# A nanobody against a flavin reductase-like protein

The starting design was a nanobody (VHH) set against a patch of helix, strand and loop on a flavin reductase-like domain-containing protein from Actinomycetes.

Target sequence, possibly one domain of the protein: MDLRQQGKQQERRREIERERGTGGAVSGAAFTEAMSRLVSGVAVVSARRGDGRPSGLLVSSVCSYSAAPPSVLVALARTSRTCREITAGPDAYFGVHLLARSHAALAKTFAGSSRDKFADVLWDWDGTVPRLSGVPVYAKCRAGAVLPHGDHVIVVGEVVGCAVAEDDPLVYFRRRLDWSLGG

Starting nanobody: QVQLQESGGGLVQAGGSLRLSCAASEHTDNIAIVGWFRQAPGKEREFVAAIQWIYDNTYYADSVKGRFTISRDNAKRTQYLQMSSLKPEDTAVYYCAASEIFRSFSTESSYDYWGQGTQVTVSS

The two are predicted to dock like this:
């Protein structure tokens, strides 16, 4: 999610090219640059904490996975509270909120480290899932398979309910959220 | 490949205690869950306890809650099953199991790697 800034581009490009030899591991800088070019949407993943309060984090790593059963996958940093909460057992529930262009401030809130990200946002409980108001797409998910790898965890979520409204998406490209789709 | 080695089985009197150990060979960062199952003579293998490797969440069969404790050593690729207040009904071969994917803590088919088992015998 949080891609690191890099130094002068020209020297990095030569370094990247040299490190792309006979199957050796790519450098972190080369990887980060390449992945910053992947256009994505932005989502908030929400869950209930052990103390009963809501938690959530901003991700760009949500995608659809299976149609039968309907499911998504999400990659979450191992260090996130939300990852801990949705991986606690096979019946943990979580919310996925695809954000609209108008939600740049909401995205900033959930990307930050505030102690209470939900203090100044409109939300309510959907059973055990914190549901944000006003998002164009909401999916209620039941956690399934959990696959740790490196510094992230892949979670497969079976979609047990969803809602869709028309709106322009919040687009993430080159670590910026100020893009708009033409039309 | 992950290889699992159990140790710590043996003979113990009812009411006694025993600690089982399970050491994993490699891929500790990619293990999602480690568990214990047991099989008494003539019975199906049953779930005993499990620990989620990422966050140390623990899970227990009802028959062992309050008597058994699963834990892990943060410095090693080893997990432990501390068994207390043992009963003759706990007599079984105990198997360590692990998976790189956490789907279910209690279902045998959710575990990919298995140890050879260690005998626990609880005498009256």
């Amino acid at each position: 999610m949080d891609l690191r800034q890099q130094g002068k581009q020209q020297e990095r490009r030569r370094e990247i090219e040299r490190e792309r030899g006979t199957g050796g591991a790519v450098s972190g800088a080369a990887f980060t640059e390449a992945m910053s070019r992947l256009v994505s949407g932005v989502a908030v993943v929400s869950a209930r904490r052990g103390d009963g309060r809501p938690s959530g984090l901003l991700v760009s790593s949500v995608c659809s996975y299976s149609a039968a059963p309907p499911s998504v996958l999400v990659a979450l940093a191992r260090t996130s509270r939300t990852c801990r909460e949705i991986t606690a057992g096979p019946d943990a529930y979580f919310g996925v909120h695809l954000l609209a262009r108008s939600h740049a401030a909401l995205a900033k809130t959930f990307a930050g480290s505030s102690r209470d990200k939900f203090a100044d946002v409109l939300w309510d409980w959907d059973g055990t899932v914190p549901r944000l108001s006003g998002v164009p797409v909401y999916a209620k998910c039941r956690a399934g398979a959990v696959l740790p790898h490196g510094d992230h965890v892949i979670v497969v979520g079976e979609v047990v309910g969803c809602a869709v409204a028309e709106d322009d998406p919040l687009v993430y490209f080159r670590r910026r959220l100020d893009w708009s789709l033409g039309g | 490949q992950v290889q699992l080695q159990e140790s710590g089985g043996g003979l113990v009197q009812a009411g006694g205690s025993l600690r089982l150990s399970c050491a994993a060979s490699e891929h500790t960062d990619n293990i999602a869950i480690v568990g214990w199952f047991r099989q008494a003579p003539g019975k199906e293998r049953e779930f005993v306890a499990a620990i989620q490797w990422i966050y140390d969440n623990t899970y227990y069969a009802d028959s062992v809650k309050g008597r058994f404790t699963i834990s892990r050593d943060n410095a090693k690729r080893t997990q432990y099953l501390q068994m207390s207040s043992l009963k003759p009904e706990d007599t079984a071969v105990y198997y360590c199991a692990a998976s790189e994917i956490f789907r279910s803590f209690s279902t045998e088919s959710s575990y990919d790697y298995w140890g050879q088992g260690t005998q626990v015998t609880v005498s009256s």

Residues are numbered sequentially along each chain, not by an antibody scheme. The structures and all effects on binding described here were computed rather than measured.

The nanobody's CDR2 lay along the target's helix and the loop before it. Its Y55 contacted target R78, C83 and R84, I54 rested on target R78 and P148, and Q52 and Y59 hydrogen-bonded to the target backbone at T87 and A88, respectively. CDR3 followed the target strand from A145 to L147 and covered the loop residues G89 and P90. From CDR1, D29 reached target R78 and A32 sat against target P148.

## 1. D56G/I101V/R103I/S106D

Binder I101 had rested on target A145 and L147, and binder R103 on A145, while D56 and S106 had no steady partner. The modelled interaction got much weaker, and the starting design remained the running best. The mutant could not be placed reliably on the target. Shortening two side chains along the strand may have cost packing, but the four edits could not be separated.

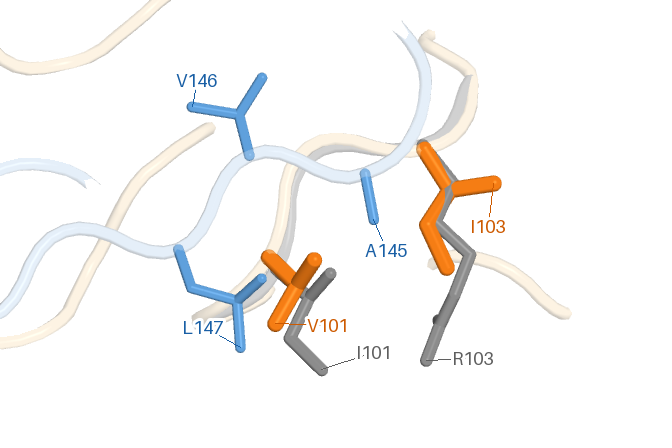
I101V and R103I beside target A145, V146 and L147, with the mutant laid onto the earlier pose (old side chains gray, new ones orange, target residues blue). Throughout, dashed lines are the polar contacts of just the one model drawn; the text counts only contacts that most of the models share.

## 2. N30S/V34A/I54V/E100Y

Of these binder residues, only I54 had been firmly engaged, against target R78 and P148. N30 and E100 grazed the stretch around P148, and V34 made no lasting contact. This mutant came out behind in the prediction and was dropped. Its pose was uncertain, so the methylene lost at position 54 was only one possible cause.

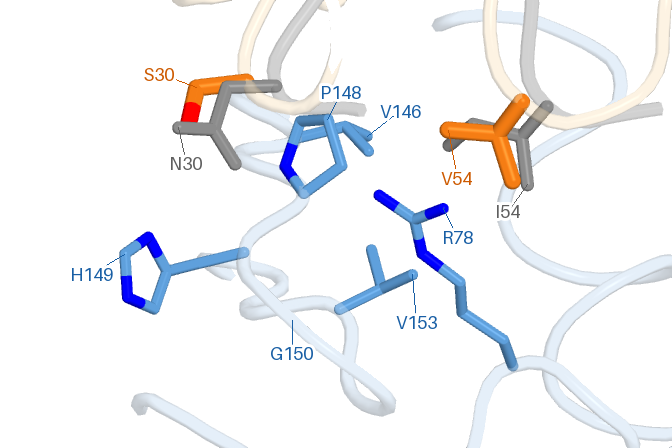
I54V and N30S near target R78, P148, H149, G150 and V153.

## 3. Y55D

Binder Y55 had hydrogen-bonded to the backbone of target R78, lain against C83 and R84, and bonded to R84 through its own backbone. Aspartate brought a large predicted loss and was not kept. No dependable pose emerged. A short carboxylate probably could neither cover the helix as the ring did nor reach as far as the hydroxyl.

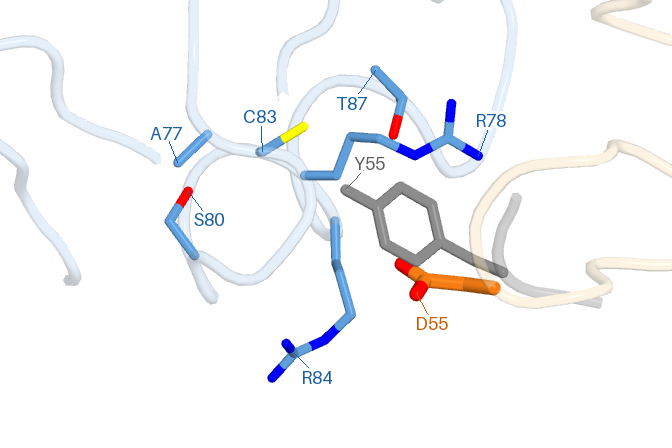
Y55D among target R78, S80, C83, R84 and T87.

## 4. D29E

Binder D29 had used its backbone to hydrogen-bond with target R78. Lengthening the side chain was predicted to be harmless but no real help, and the running best stayed as it was. Glutamate made the same bond, as might be expected of a contact formed by the main chain.

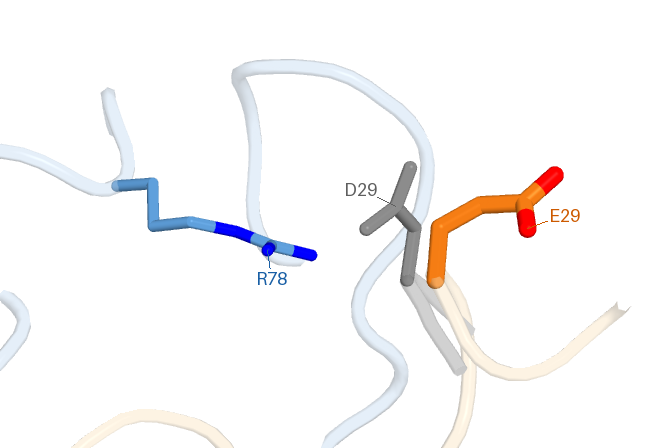
D29E next to target R78.

## 5. F102R

In CDR3, F102 had leaned on target G89 while pairing backbone to backbone with target V146. With arginine the modelled interaction got stronger, and this mutant became the running best.

R102 kept the backbone pairing, packed against V146 and added a hydrogen bond to the backbone of target T87. Binder N57 settled onto target A88, and F105 onto G89. In exchange, the bonds from binder D29 to R78 and Y59 to A88 disappeared, as did the packing of I101 on A145. Arginine plausibly suited the site because its long, flexible stem could lie along the strand while its positive tip reached the end of the helix, where backbone carbonyls are often exposed.

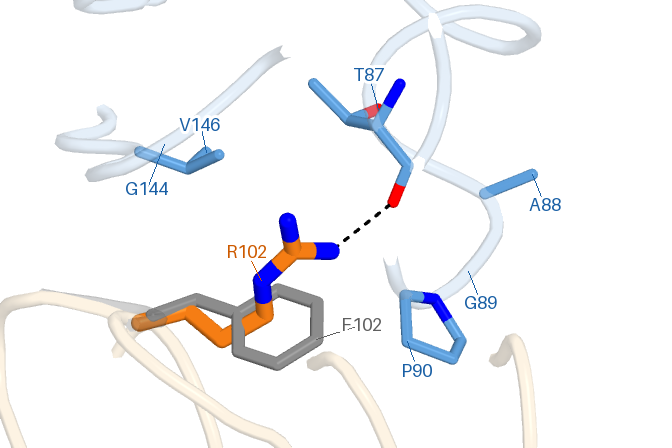
F102R with target T87, A88, G89, P90 and V146.

## 6. Q52Y/N57Q/R102W

Binder Q52 and R102 had both hydrogen-bonded to the backbone of target T87, with R102 also holding V146, and binder N57 had rested on A88. The combination was predicted to be very harmful and was discarded. It gave no trustworthy pose. Two bulky rings may have crowded the polar site around T87, though no single edit could be blamed.

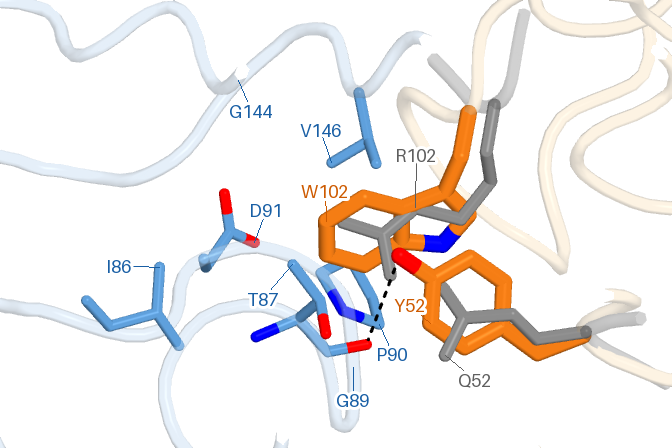
R102W and Q52Y near target T87, G89, P90 and V146.

## 7. Y55R

Arginine replaced the binder tyrosine that bonded to the backbone of target R78 and covered C83 and R84. The mutant fell far behind the running best in the prediction. It had no well-defined placement, but a positive charge between two target arginines seemed a poor exchange for a neutral ring. Since aspartate had also fared badly, losing the tyrosine itself was the likely common cause.

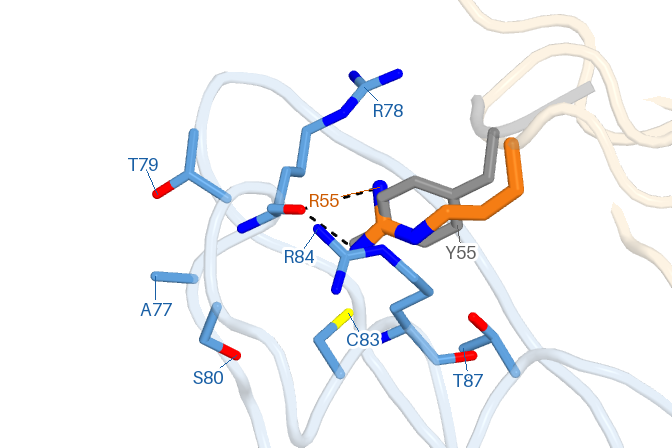
Y55R amid target R78, S80, C83 and R84.

## 8. A32E

The methyl group of binder A32 had sat against target P148. Glutamate made the modelled interaction much weaker, so alanine stayed. The new contacts could not be established. A larger, charged group probably had little room against the proline ring and no partner there to make up for lost water.

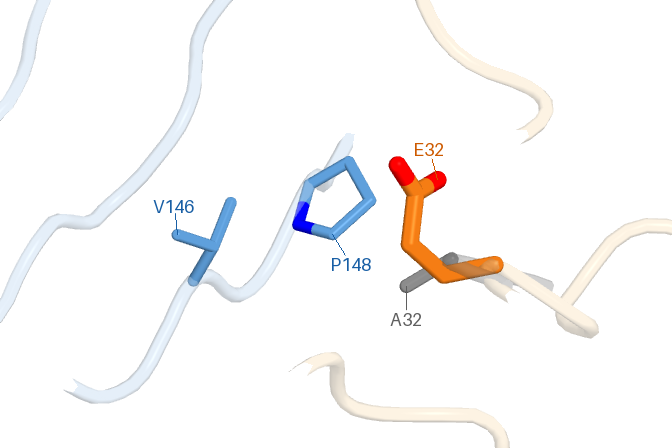
A32E facing target V146 and P148.

## 9. N30G/I31Y/R102Y/F105L

Binder N30 and I31 had only brushed the target around P148, whereas R102 linked target T87 with V146 and F105 covered target G89 and P90. The result was a large predicted loss, and none of the edits was retained.

Y102 kept both contacts with V146 and spread onto G89 and P90, but lacked the bond to T87. L105 had no steady contact, positions 30 and 31 remained marginal, and binder Y59 regained its bond to target A88. The losses at 102 and 105 offered the likeliest explanation, without either being isolated.

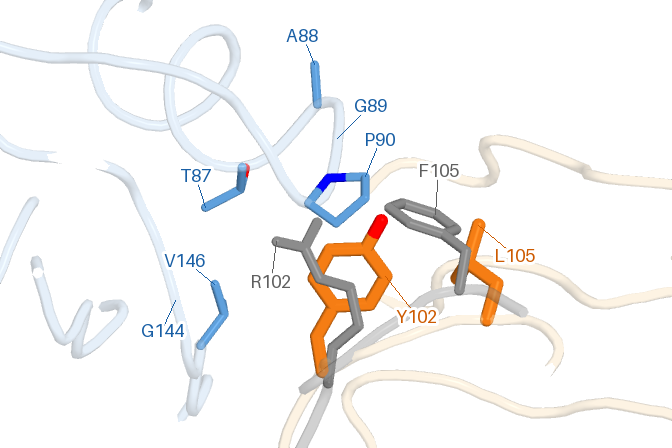
R102Y and F105L beside target T87, G89, P90 and V146.

## 10. D56G/S99A/E100H

Binder D56 and S99 had no regular contact with the target, and E100 only skimmed target V146, L147 and P148. This mutant came out ahead in the prediction, and all three edits joined F102R in the running best.

The new residues were no more engaged than the old ones. Elsewhere, binder D29 recovered its backbone bond to target R78, and Y59 packed against target P90. Contacts at the edited sites did not explain the gain. A change in loop shape or the removal of two negative charges may have contributed.

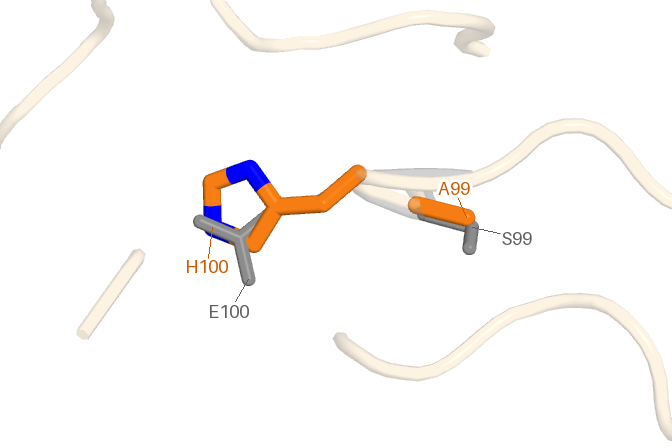
E100H and S99A, with no target residue near enough to be drawn.

## 11. I54V/Y55N/F105W

All three binder residues had been engaged: I54 with target R78 and P148, Y55 with R78, C83 and R84, and F105 with G89 and P90. The modelled interaction weakened sharply, leaving the running best unchanged. No reliable pose was found. Removal of Y55 was the leading suspect, given the earlier single edits there, although the other two changes could have added to the loss.

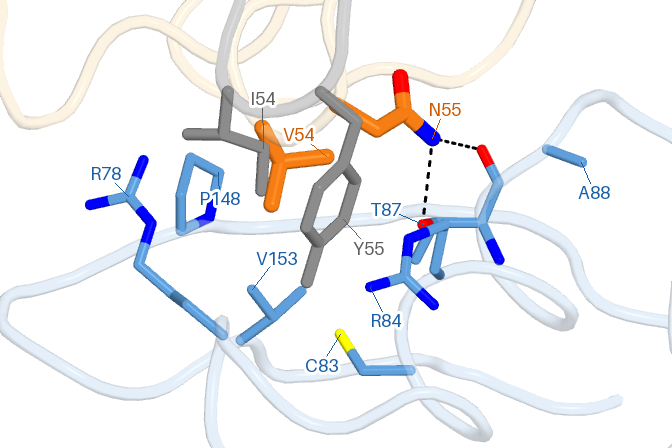
Y55N and I54V near target R78, C83, R84 and P148.

## 12. I54L/E108R/S110D/D112E

Binder I54 had touched target R78 and P148, while the three CDR3 residues had no steady target partners. Together the edits were predicted to be helpful, and all four passed into the running best.

L54 still lay against R78 but no longer against P148, and the CDR3 replacements remained unengaged. No new contact accounted for the improvement. It could have arisen from leucine's different branching or from indirect effects on CDR3.

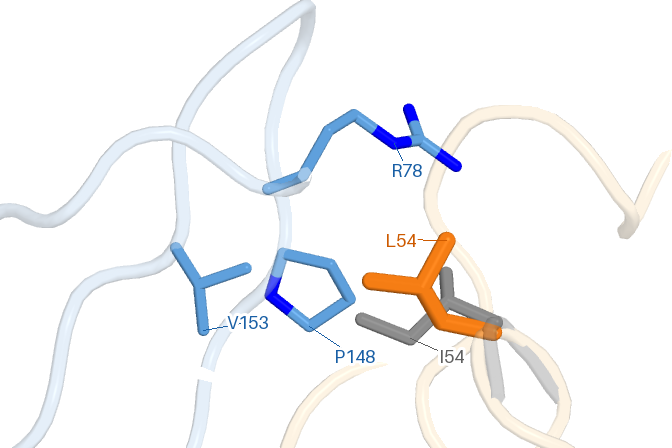
I54L with target R78, P148 and V153.

## 13. R102Y

Binder R102, which bonded to the backbones of target T87 and V146 and packed against V146, was changed to tyrosine on its own. A large predicted loss followed, and arginine was retained.

Tyrosine reproduced all of those contacts, and binder N30 even gained a hydrogen bond and packing with target H149. However, binder Q52 lost its packing on T87, and N57 its packing on A88. A bond to T87 was thus apparently not enough. The rigid ring may have disturbed the neighbouring CDR2, or arginine's charge may have mattered in itself.

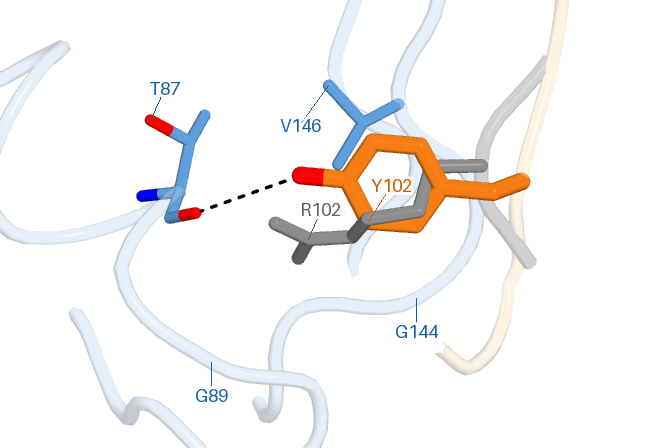
R102Y among target T87, G89, G144 and V146.

## 14. R102I

Isoleucine replaced the same binder arginine between target T87 and V146. It came out far behind in the prediction and was set aside. I102 preserved the V146 contacts, but its hydrocarbon side chain could not hydrogen-bond to T87, and binder Q52 again lost its packing there. Binder L54 gained contacts with target P148 and V153, which seemingly could not offset a looser hold on the end of the helix.

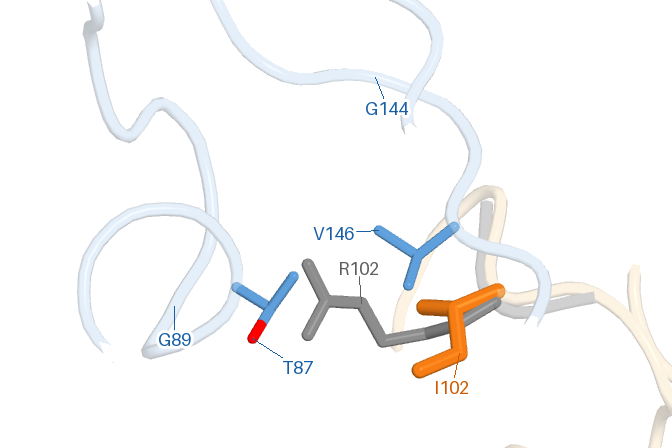
R102I beside target T87, G89, G144 and V146.

## 15. I101W

In the running best, binder I101 rested on target L147. Tryptophan was predicted to be strongly harmful and was not adopted. Its ring spread across target A145, V146 and L147, so the contacts alone did not explain the loss. Fitting so large a group may have strained CDR3 next to its backbone pairing with the strand.

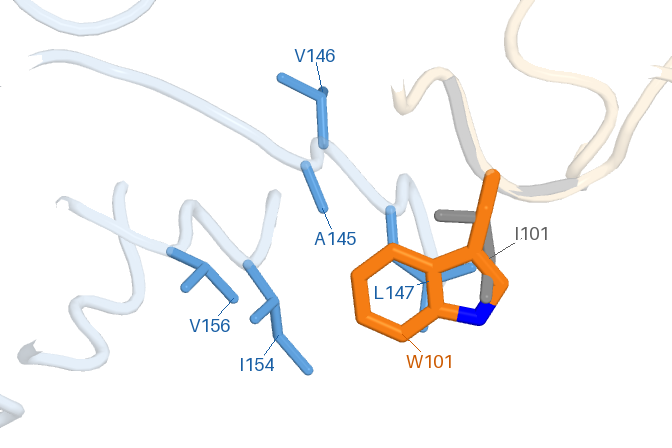
I101W against target A145, V146, L147, I154 and V156.

## 16. Y55R

This edit recurred on the updated running best, where binder Y55 bonded to the backbone of target R78 and packed against R78, C83 and R84. The modelled interaction again got much weaker, and tyrosine stayed.

This time the contacts could be read. R55 packed only on R84, bringing like charges close, and the bond to R78 was gone. Binder Q52 and F105 lost their packing on target T87 and G89, respectively, while L54 picked up target V153. Repulsion probably compounded the loss of the ring and its hydroxyl.

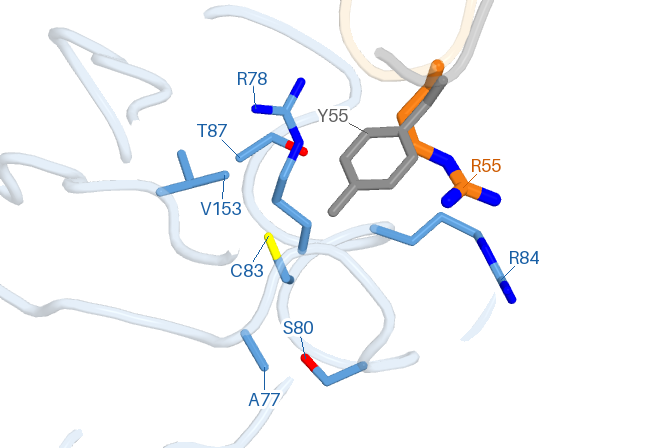
Y55R with target R78, C83, R84, T87 and V153.

## The final design and what the target favors

Mutant 12 was the best design overall, far ahead of the start in the prediction. It carried I54L/D56G/S99A/E100H/F102R/E108R/S110D/D112E, and its interface was modelled with confidence.

Final nanobody: QVQLQESGGGLVQAGGSLRLSCAASEHTDNIAIVGWFRQAPGKEREFVAAIQWLYGNTYYADSVKGRFTISRDNAKRTQYLQMSSLKPEDTAVYYCAAAHIRRSFSTRSDYEYWGQGTQVTVSS

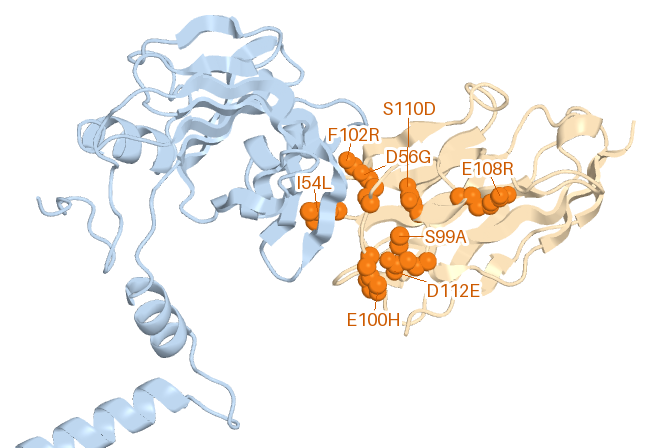
The whole final complex, with the target pale blue, the binder pale orange and the side chains that differ from the start as orange spheres.

The predictions favored two binder side chains most clearly. At position 55, tyrosine supplied a neutral ring against target R78, C83 and R84, with a hydrogen bond to the R78 backbone. At position 102, arginine reached the target's T87 backbone while lying on V146, and it outperformed phenylalanine, tyrosine and isoleucine. All of these paired with the V146 backbone, so the preference probably lay in arginine's reach, flexibility and charge.

Around them, the favored binder had a small A32 against target P148 and a medium-sized aliphatic I101 against L147. Polar Q52 and N57 met target T87 and A88, aliphatic L54 lay on R78, and aromatic F105 covered G89 and P90. These last four positions were changed only in combinations, so their requirements were less certain. Position 29, which made contact through its backbone, accepted either acidic residue.

The predictions argued against a charge of either sign at 55, glutamate at 32, tryptophan at 101, and a ring or branched hydrocarbon in place of R102. They favored side chains matched to the space and polarity of each site, even over replacements that touched more of the target.